Mutating a nanobody against bacterial NADH dehydrogenase

The site on this bacterial NADH dehydrogenase posed a problem of mixed chemistry. Acidic side chains, small residues and exposed aromatic rings lay along a helix and the loop after it, next to strands and cysteine-bearing loops. A binder had to cover the nonpolar surface without leaving polar groups buried and unpaired. All structures and outcomes here were computed, so however reasonable they seem, none is a measurement.

Target sequence: MSSRFAFLSEAGMDRSSLIKGLQLVQKKEGFISDEAISAVAGHFAMSEAEVEGVVSFYAQFKRNKPGKYQLSVCDGTACHIKGSSLIQEWISMELGIRPGETDTDALFSLETVACLGCCSLAPVMSINGKVFGKLDRKGTIKILKDYRKNG

Starting nanobody: QVQLVESGGGSVQPGGSLRLSCVVSGYTISYARLGWFRQVPGKGLEWVSGINNIRNGIYYADSVKGRFTISQDNAKNTVYLQMNSLKPEDTAMYYCAATAYDYSRGRYVIYWGKGTQVTVSS

In silico complex, binder last:
Amino acid sequence: MSSRFAFLSEAGMDRSSLIKGLQLVQKKEGFISDEAISAVAGHFAMSEAEVEGVVSFYAQFKRNKPGKYQLSVCDGTACHIKGSSLIQEWISMELGIRPGETDTDALFSLETVACLGCCSLAPVMSINGKVFGKLDRKGTIKILKDYRKNG
Amino acid sequence: QVQLVESGGGSVQPGGSLRLSCVVSGYTISYARLGWFRQVPGKGLEWVSGINNIRNGIYYADSVKGRFTISQDNAKNTVYLQMNSLKPEDTAMYYCAATAYDYSRGRYVIYWGKGTQVTVSS
Repeated sequence: MSSRFAFLSEAGMDRSSLIKGLQLVQKKEGFISDEAISAVAGHFAMSEAEVEGVVSFYAQFKRNKPGKYQLSVCDGTACHIKGSSLIQEWISMELGIRPGETDTDALFSLETVACLGCCSLAPVMSINGKVFGKLDRKGTIKILKDYRKNG
Repeated sequence: QVQLVESGGGSVQPGGSLRLSCVVSGYTISYARLGWFRQVPGKGLEWVSGINNIRNGIYYADSVKGRFTISQDNAKNTVYLQMNSLKPEDTAMYYCAATAYDYSRGRYVIYWGKGTQVTVSS
């Protein structure tokens, strides 16, 4: 185990401290990398699969670095009626990611939020706080491709 | 509101089997992170198994792998835990849990059932 994860000793060695250990990794590194999964598994004497399962259940633990562009799609009741689920599907298909995920190039992260405060503009998404409203499929895809070109 | 209700617990002899059920209301489980946890009195809560429907993953604790099977029925909005080859150390209160999106808070929240007792003794 490298010195990078020596801080895991602060959580103790008992398997009951697994969540504390993962919280330390999340705090220090901002996400739970493949290397962190291995280090945590070794530290607590458990399989990587078991560590992965625990990480997978708790939303606070992120498996990927945050992307350069944070996409937020509203899925509140008012926006759902106006087609927010379609926007989410178009984004997921274009980027190959689901809510809570970041693409492999760490360019885009996707999340759903209860309300962007712009339901009159629905369907709506935001990218790093910039709001794009009255979206259709072509417009959504074009915006994503434009951001991808700017890399 | 999200509610989880477990059933199927009971007493069995070592080597026996039980099937736990968890009926979820107020949230569609096909978009949830689902889990079974257990707790022995005087000890901490232990994660047992989970389904991550966001990433399509199924996971087991090392102590139950090969003996327990988690599954779900989306039509009934129900999560199952088939427990085979039960051992005395599996004796615990078993809790169903789901991570679901809380619209009023704008984030994912963990919802818990009240638990169902499993007792394995000769």

Residues are numbered sequentially along each chain, not by an antibody scheme. At the outset, the binder's framework residues Phe37 and Trp47 rested on target Phe57 and Tyr58 and on Glu50, Gly53 and Val54, respectively, while its CDR loops made further contacts nearby. Each design mutated the current lead, initially the starting nanobody.

1. N52A and Y59R, both in CDR2, were predicted to be severely detrimental to binding. Binder Asn52 had hydrogen-bonded to target Ser56, including its backbone, and binder Tyr59 had lain against target Glu52, Gly53 and Ser56. The mutant could not be placed reliably on the target. Losing both a polar anchor and a flat ring was a plausible cause, and the starting nanobody stayed the lead.

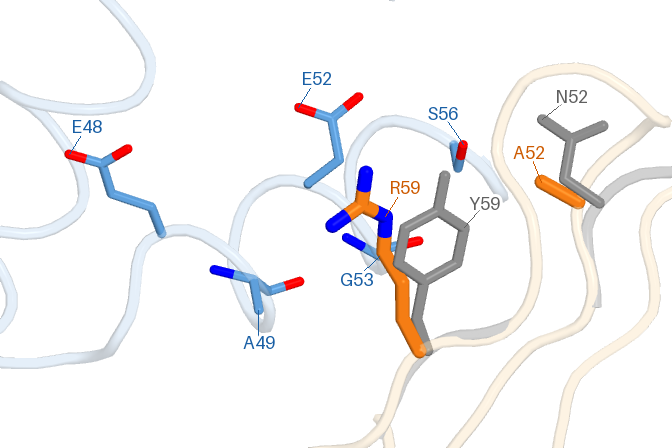
Y59R and N52A overlaid on the earlier pose near target Glu52, Gly53 and Ser56, with old side chains gray, new ones orange and target residues blue. Dashes in these pictures mark polar contacts in a single prediction; the text follows the consensus of the predictions, so the two can differ.

2. The CDR3 mutant T99Q/Y108D was expected to bind more avidly than the current lead. Binder Thr99 had hydrogen-bonded to the backbone of target Phe57. In a shifted pose, the longer Gln99 packed against target Phe57 and Ala59 and bonded to the Ala59 backbone instead. Binder Asp108 touched Ala59, as the tyrosine had. Glutamine's reach may have helped, though the mutations were not separated. Both were carried forward.

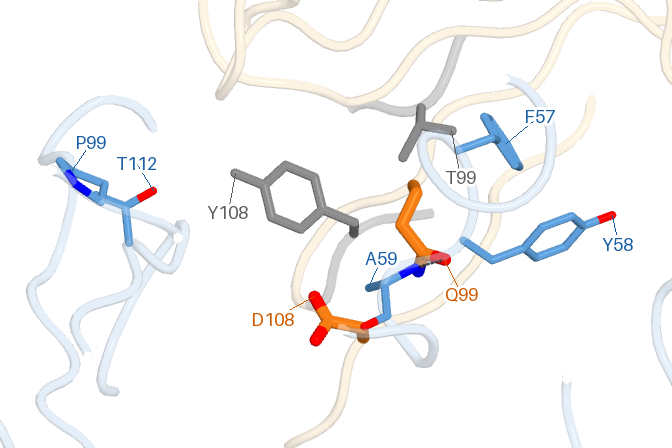
T99Q and Y108D beside target Phe57, Tyr58 and Ala59.

3. With R55A in CDR2 and D108G and I110L in CDR3, modelled binding weakened drastically. In the lead, binder Arg55 had only grazed target Arg63 and Asn64, whereas Asp108 had contacted target Ala59 and Ile110 had covered target Phe57 and Tyr58. No trustworthy complex emerged. Altered branching against the aromatic pair or a floppier CDR3 could have been responsible, and the design was dropped.

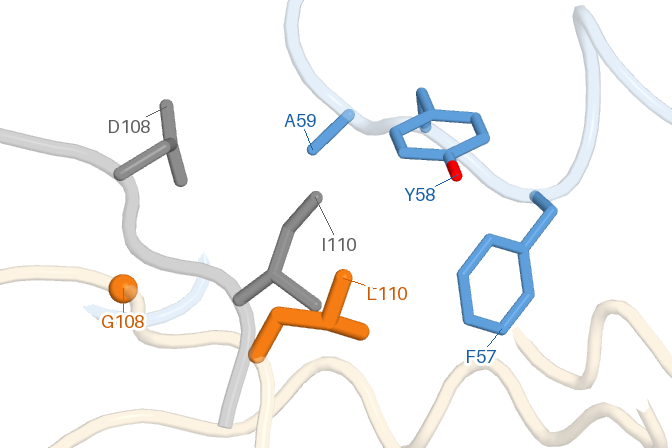
I110L and D108G near target Phe57, Tyr58 and Ala59.

4. With R33E and G35N in CDR1 and Y59N in CDR2, predicted affinity fell steeply. Binder Arg33 had packed against target Phe57 and Ala59 and hydrogen-bonded to the Ser56 backbone, a bond glutamate could not donate. Binder Gly35 had sat at the edge of Phe57, and Tyr59 had covered the target helix. The mutant had no dependable pose, so the three effects could not be disentangled, and none was kept.

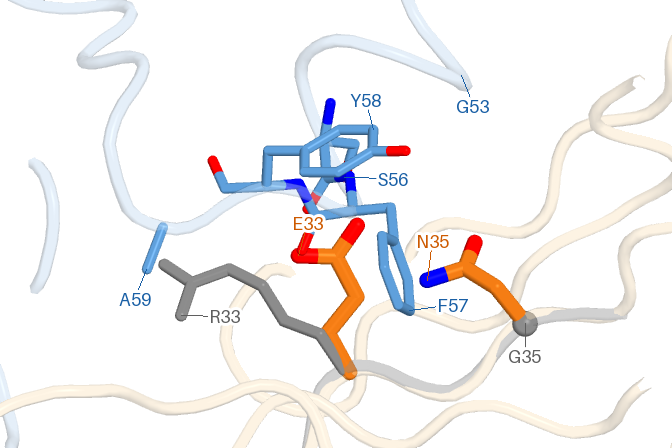
R33E and G35N overlaid on the earlier pose near target Ser56, Phe57 and Ala59.

5. Put simply, N52G and the CDR3 mutation Y103M made the binder stick less tightly in the model. Binder Gly52 held no lasting contact, forfeiting both hydrogen bonds to target Ser56. Binder Met103 touched target Cys115 where the tyrosine had touched Gly117, and binder Gln99 added packing on target Tyr58. The missing hydrogen bonds seemed the likelier cause, and the lead was unchanged.

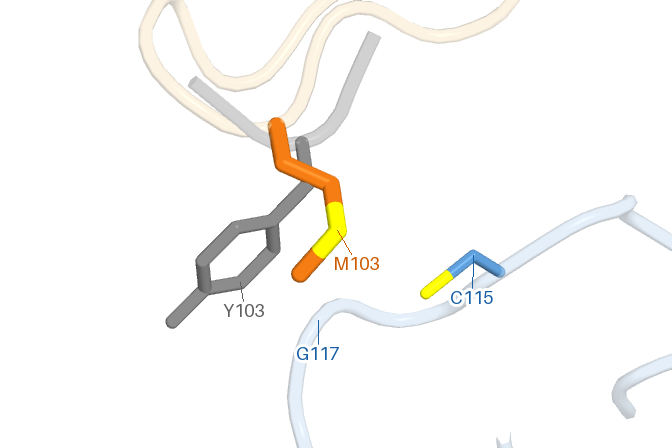
Y103M beside target Cys115 and Gly117.

6. Variant R55L/Q99V gave a large predicted loss of affinity. Binder Val99 still met target Phe57, but lost the packing and backbone hydrogen bond at Ala59, as might be expected of a short, nonpolar side chain. The pose moved, and binder Leu55 merely brushed target Pro99 and Gly100. The variant was discarded.

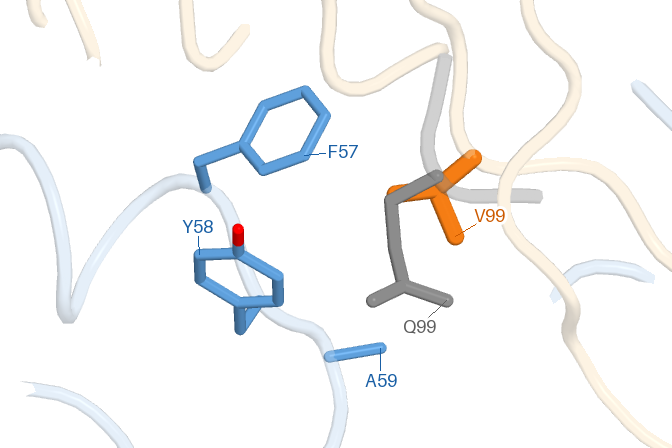
Q99V beside target Phe57, Tyr58 and Ala59.

7. For binding, the CDR3 pair Q99E and Y101D was computed to be detrimental. Binder Glu99 kept a hydrogen bond to the target Ala59 backbone but packed on Tyr58 in place of Phe57. Binder Tyr101 had only skimmed target Ala114 and Cys115; Asp101 packed on Val113 and paired backbones with Ala114, but came close to target Glu111. Binder Tyr103 gained a backbone bond to target Cys115, while binder Asp108 left Ala59. Charge repulsion may have outweighed the new bonds, and neither mutation was retained.

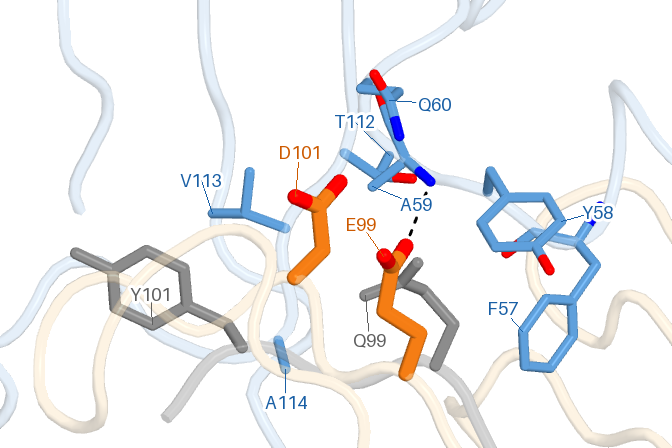
Y101D and Q99E near target Phe57, Ala59, Val113 and Ala114.

8. The mutant carrying T28H in CDR1 and N52L was expected to bind far less avidly than the current lead. Binder Leu52 packed on target Ser56 and Phe57 but could not replace the amide's hydrogen bonds, and His28 gave up a faint contact with target Thr77. As the pose shifted, binder Tyr31 left target Asp75 and binder Tyr59 left Ser56. The design was set aside; like the alanine and glycine variants, it suggested that position 52 needed polar bonding.

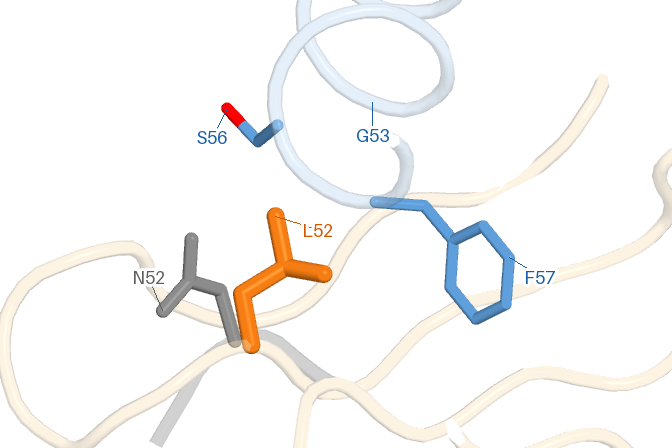
N52L near target Gly53, Ser56 and Phe57, with the old binder overlaid on the new pose.

9. With R33D in CDR1 and A98M and Y101Q in CDR3, predicted binding weakened sharply. Binder Ala98 and Tyr101 had made only marginal contacts, with target Phe57 and with Ala114 and Cys115, respectively. Arg33 had contributed more, so its replacement by an acid was again suspect, although no credible pose was available to check this. The lead stood.

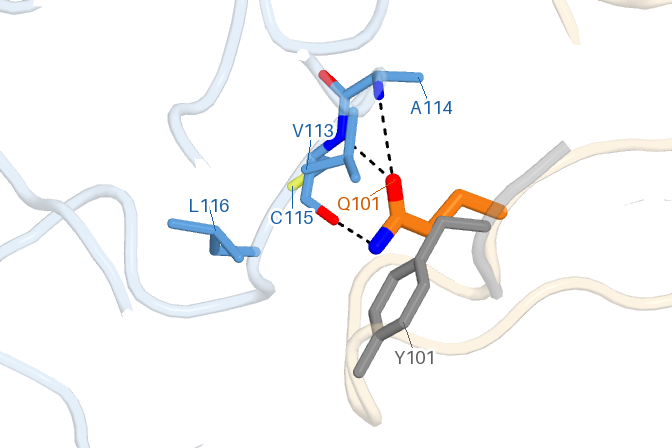
Y101Q near target Val113, Ala114, Cys115 and Leu116.

10. With G35W and R55Q, computed affinity fell a long way. Both binder positions had been at the fringe of contact, Gly35 with target Phe57 and Arg55 with target Arg63 and Asn64. The mutant found no convincing placement and was rejected. The old contacts explained little, though an indole may simply not have fitted where glycine had been.

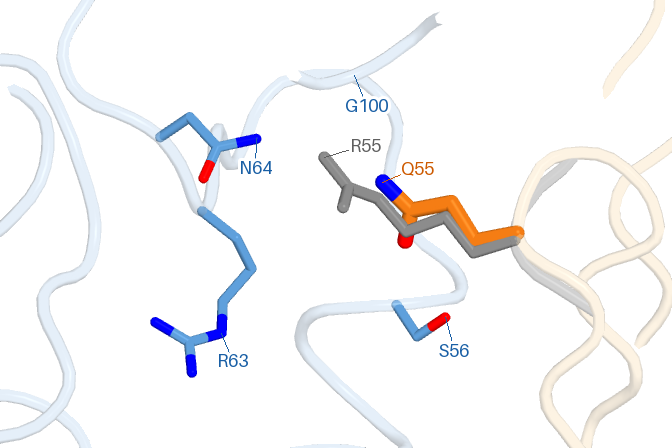
R55Q overlaid on the earlier pose near target Arg63 and Asn64.

11. Y27S and T28S in CDR1, together with Y103M, made the binder stick more tightly in the model. Binder Met103 now lay among target Val73, Cys74, Cys115, Cys118 and Val124 and paired backbones with Leu116; a flexible thioether plausibly suited this nonpolar patch. Binder Ser27 gave up the tyrosine's packing on target Ala114, Ser28 had no stable contact, and binder Val2 reached Leu116. Y103M had also been in design 5, so its effect appeared to depend on the accompanying mutations. All three entered the lead.

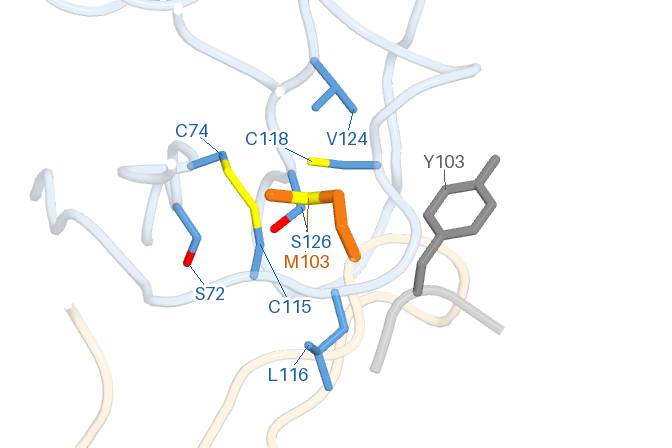
Y103M among target Cys74, Cys115, Leu116, Cys118 and Val124, with the old binder overlaid on the new pose.

12. Variant Q99T/A100I, in CDR3, showed a large predicted affinity loss. Binder Thr99 returned to bonding with the target Phe57 backbone, without glutamine's packing. Binder Ala100 had rested on target Leu116, but Ile100 found no steady partner, perhaps for lack of room. In the shifted pose, binder Tyr31 gained contacts with target Thr77 and Ala114, but binder Val2 left Leu116 and binder Tyr101 left target Ser72 and Val113. The variant was not kept.

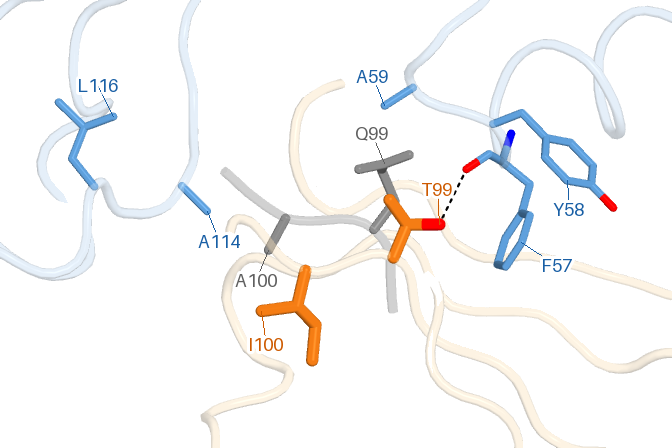
Q99T and A100I near target Phe57, Ala59 and Leu116.

13. R55Q, Y59Q and the CDR3 mutation G106Y were predicted to be strongly detrimental. Binder Gln59 touched only target Gly53, where the ring had also spanned Glu52 and Ser56. Binder Gln55 and Tyr106 lost the slight contacts of their predecessors. The pose changed, bringing binder Glu46 near the like charge of target Glu50 and pulling binder Val2 and Ala100 off target Leu116 and Gln99 off Phe57. Reduced helix coverage probably contributed, and the lead was retained.

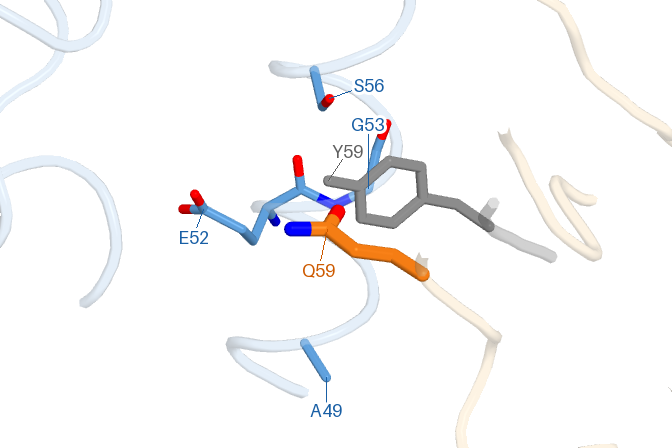
Y59Q beside target Glu52, Gly53 and Ser56.

14. The S27Y/A100L/M103W mutant was expected to bind much less avidly than the current lead. Binder Trp103 lay on target Gln88 and Pro99, away from methionine's cysteine-rich patch, and neither Tyr27 nor Leu100 held a contact. With the pose displaced, binder Val2 lost target Leu116 and binder Tyr31 lost target Asp75 and Gly76. Three enlarged side chains may have been too much for this surface, and all were dropped.

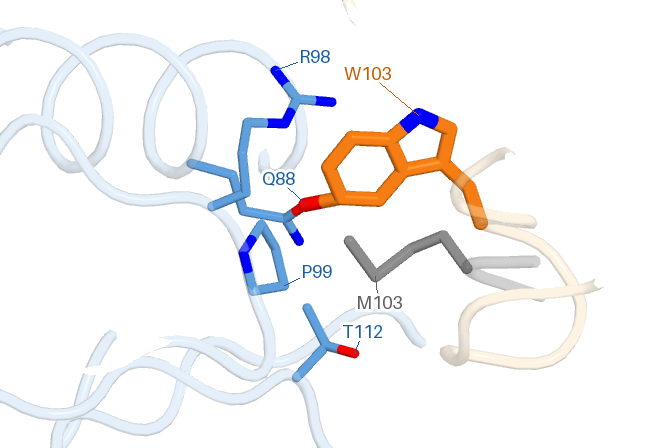
M103W near target Gln88 and Pro99, with the old binder overlaid on the new pose.

15. With A98I and A100G in CDR3, modelled binding improved. Binder Ala98 had scarcely reached target Phe57, whereas Ile98 packed on target Leu116, which Gly100 now only brushed. Binder Ser27 gained a hydrogen bond to the target Gly117 backbone and binder Tyr31 met target Thr77, although Met103 lost target Cys118. Moving bulk from position 100 to 98 apparently fitted Leu116 better, and the pair became part of the lead.

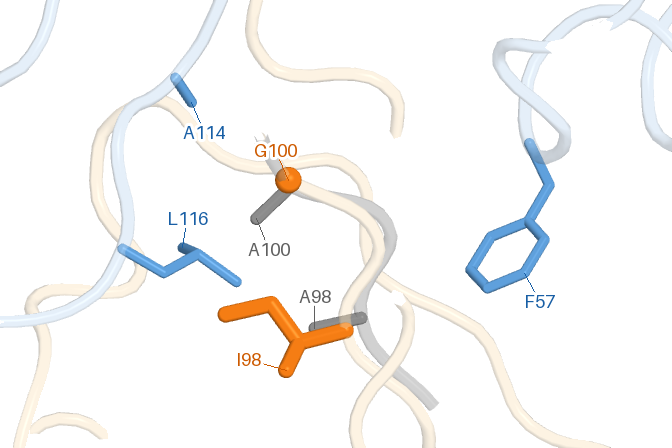
A100G and A98I near target Phe57, Ala114 and Leu116.

16. With I54S in CDR2 and Q99V, predicted affinity fell substantially. Binder Ser54 lost isoleucine's light touch on target Thr112, Val113 and Ala114. Val99 again kept target Phe57 but forfeited Ala59 and its hydrogen bond, a likely shared cause with design 6. Binder Ser27 also lost its bond to target Gly117, and binder Ala97 left Phe57. Neither mutation was adopted.

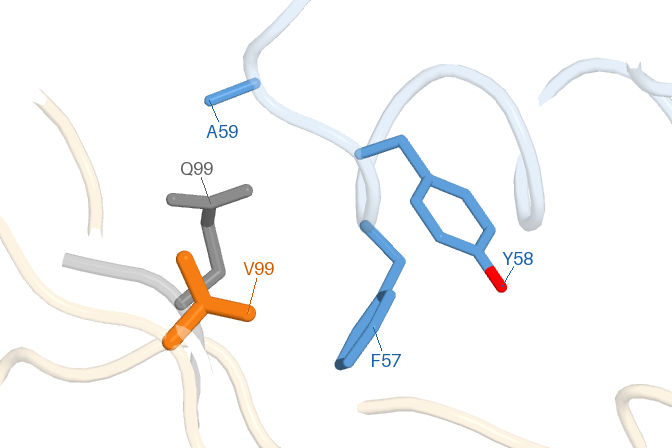
Q99V near target Phe57, Tyr58 and Ala59.

Design 15 was the best overall, carrying Y27S, T28S, A98I, T99Q, A100G, Y103M and Y108D. Its interface was modelled with confidence, and it was predicted to bind far better than the starting nanobody.

Final sequence: QVQLVESGGGSVQPGGSLRLSCVVSGSSISYARLGWFRQVPGKGLEWVSGINNIRNGIYYADSVKGRFTISQDNAKNTVYLQMNSLKPEDTAMYYCAIQGYDMSRGRDVIYWGKGTQVTVSS

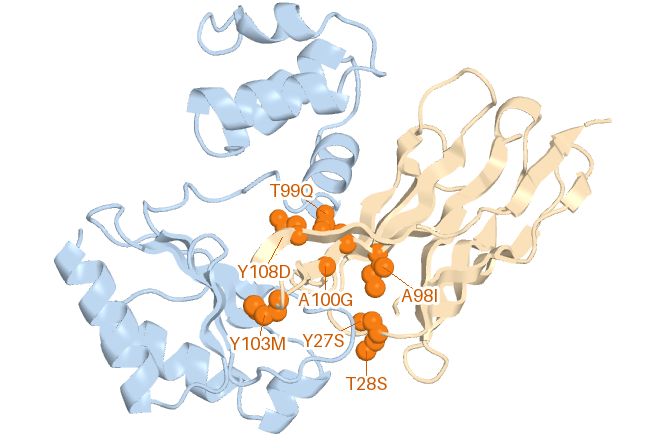
The final complex, with the target pale blue, the binder pale orange and side chains that differ from the start as orange spheres.

The predictions favored covering two parts of the target, although no mutation was tested alone. On the helical side, target Phe57 and Tyr58 took nonpolar packing from binder Phe37 and Ile110, and the helix took the rings of binder Trp47 and Tyr59. Binder Arg33 lay over Phe57 and Ala59, and binder Asp62 bonded to target Ser47. Neutral amides were preferred at binder 52, bonding to target Ser56, and at 99, reaching the Ala59 backbone.

Around target Leu116, the models favored a branched hydrophobe at binder 98, little or no side chain at 100, serine at 27 and a flexible methionine at 103 against target Cys115 and Val124. Binder Tyr101 paired backbones with target Ala114 and Leu116 and bonded to Ser126. The predictions argued against acids at binder 33, 99 or 101, bulk at 35 or 100, tryptophan at 103, and removing Asn52 or Tyr59. Every design that replaced binder Arg55 also fared badly, which its sparse contacts did not explain.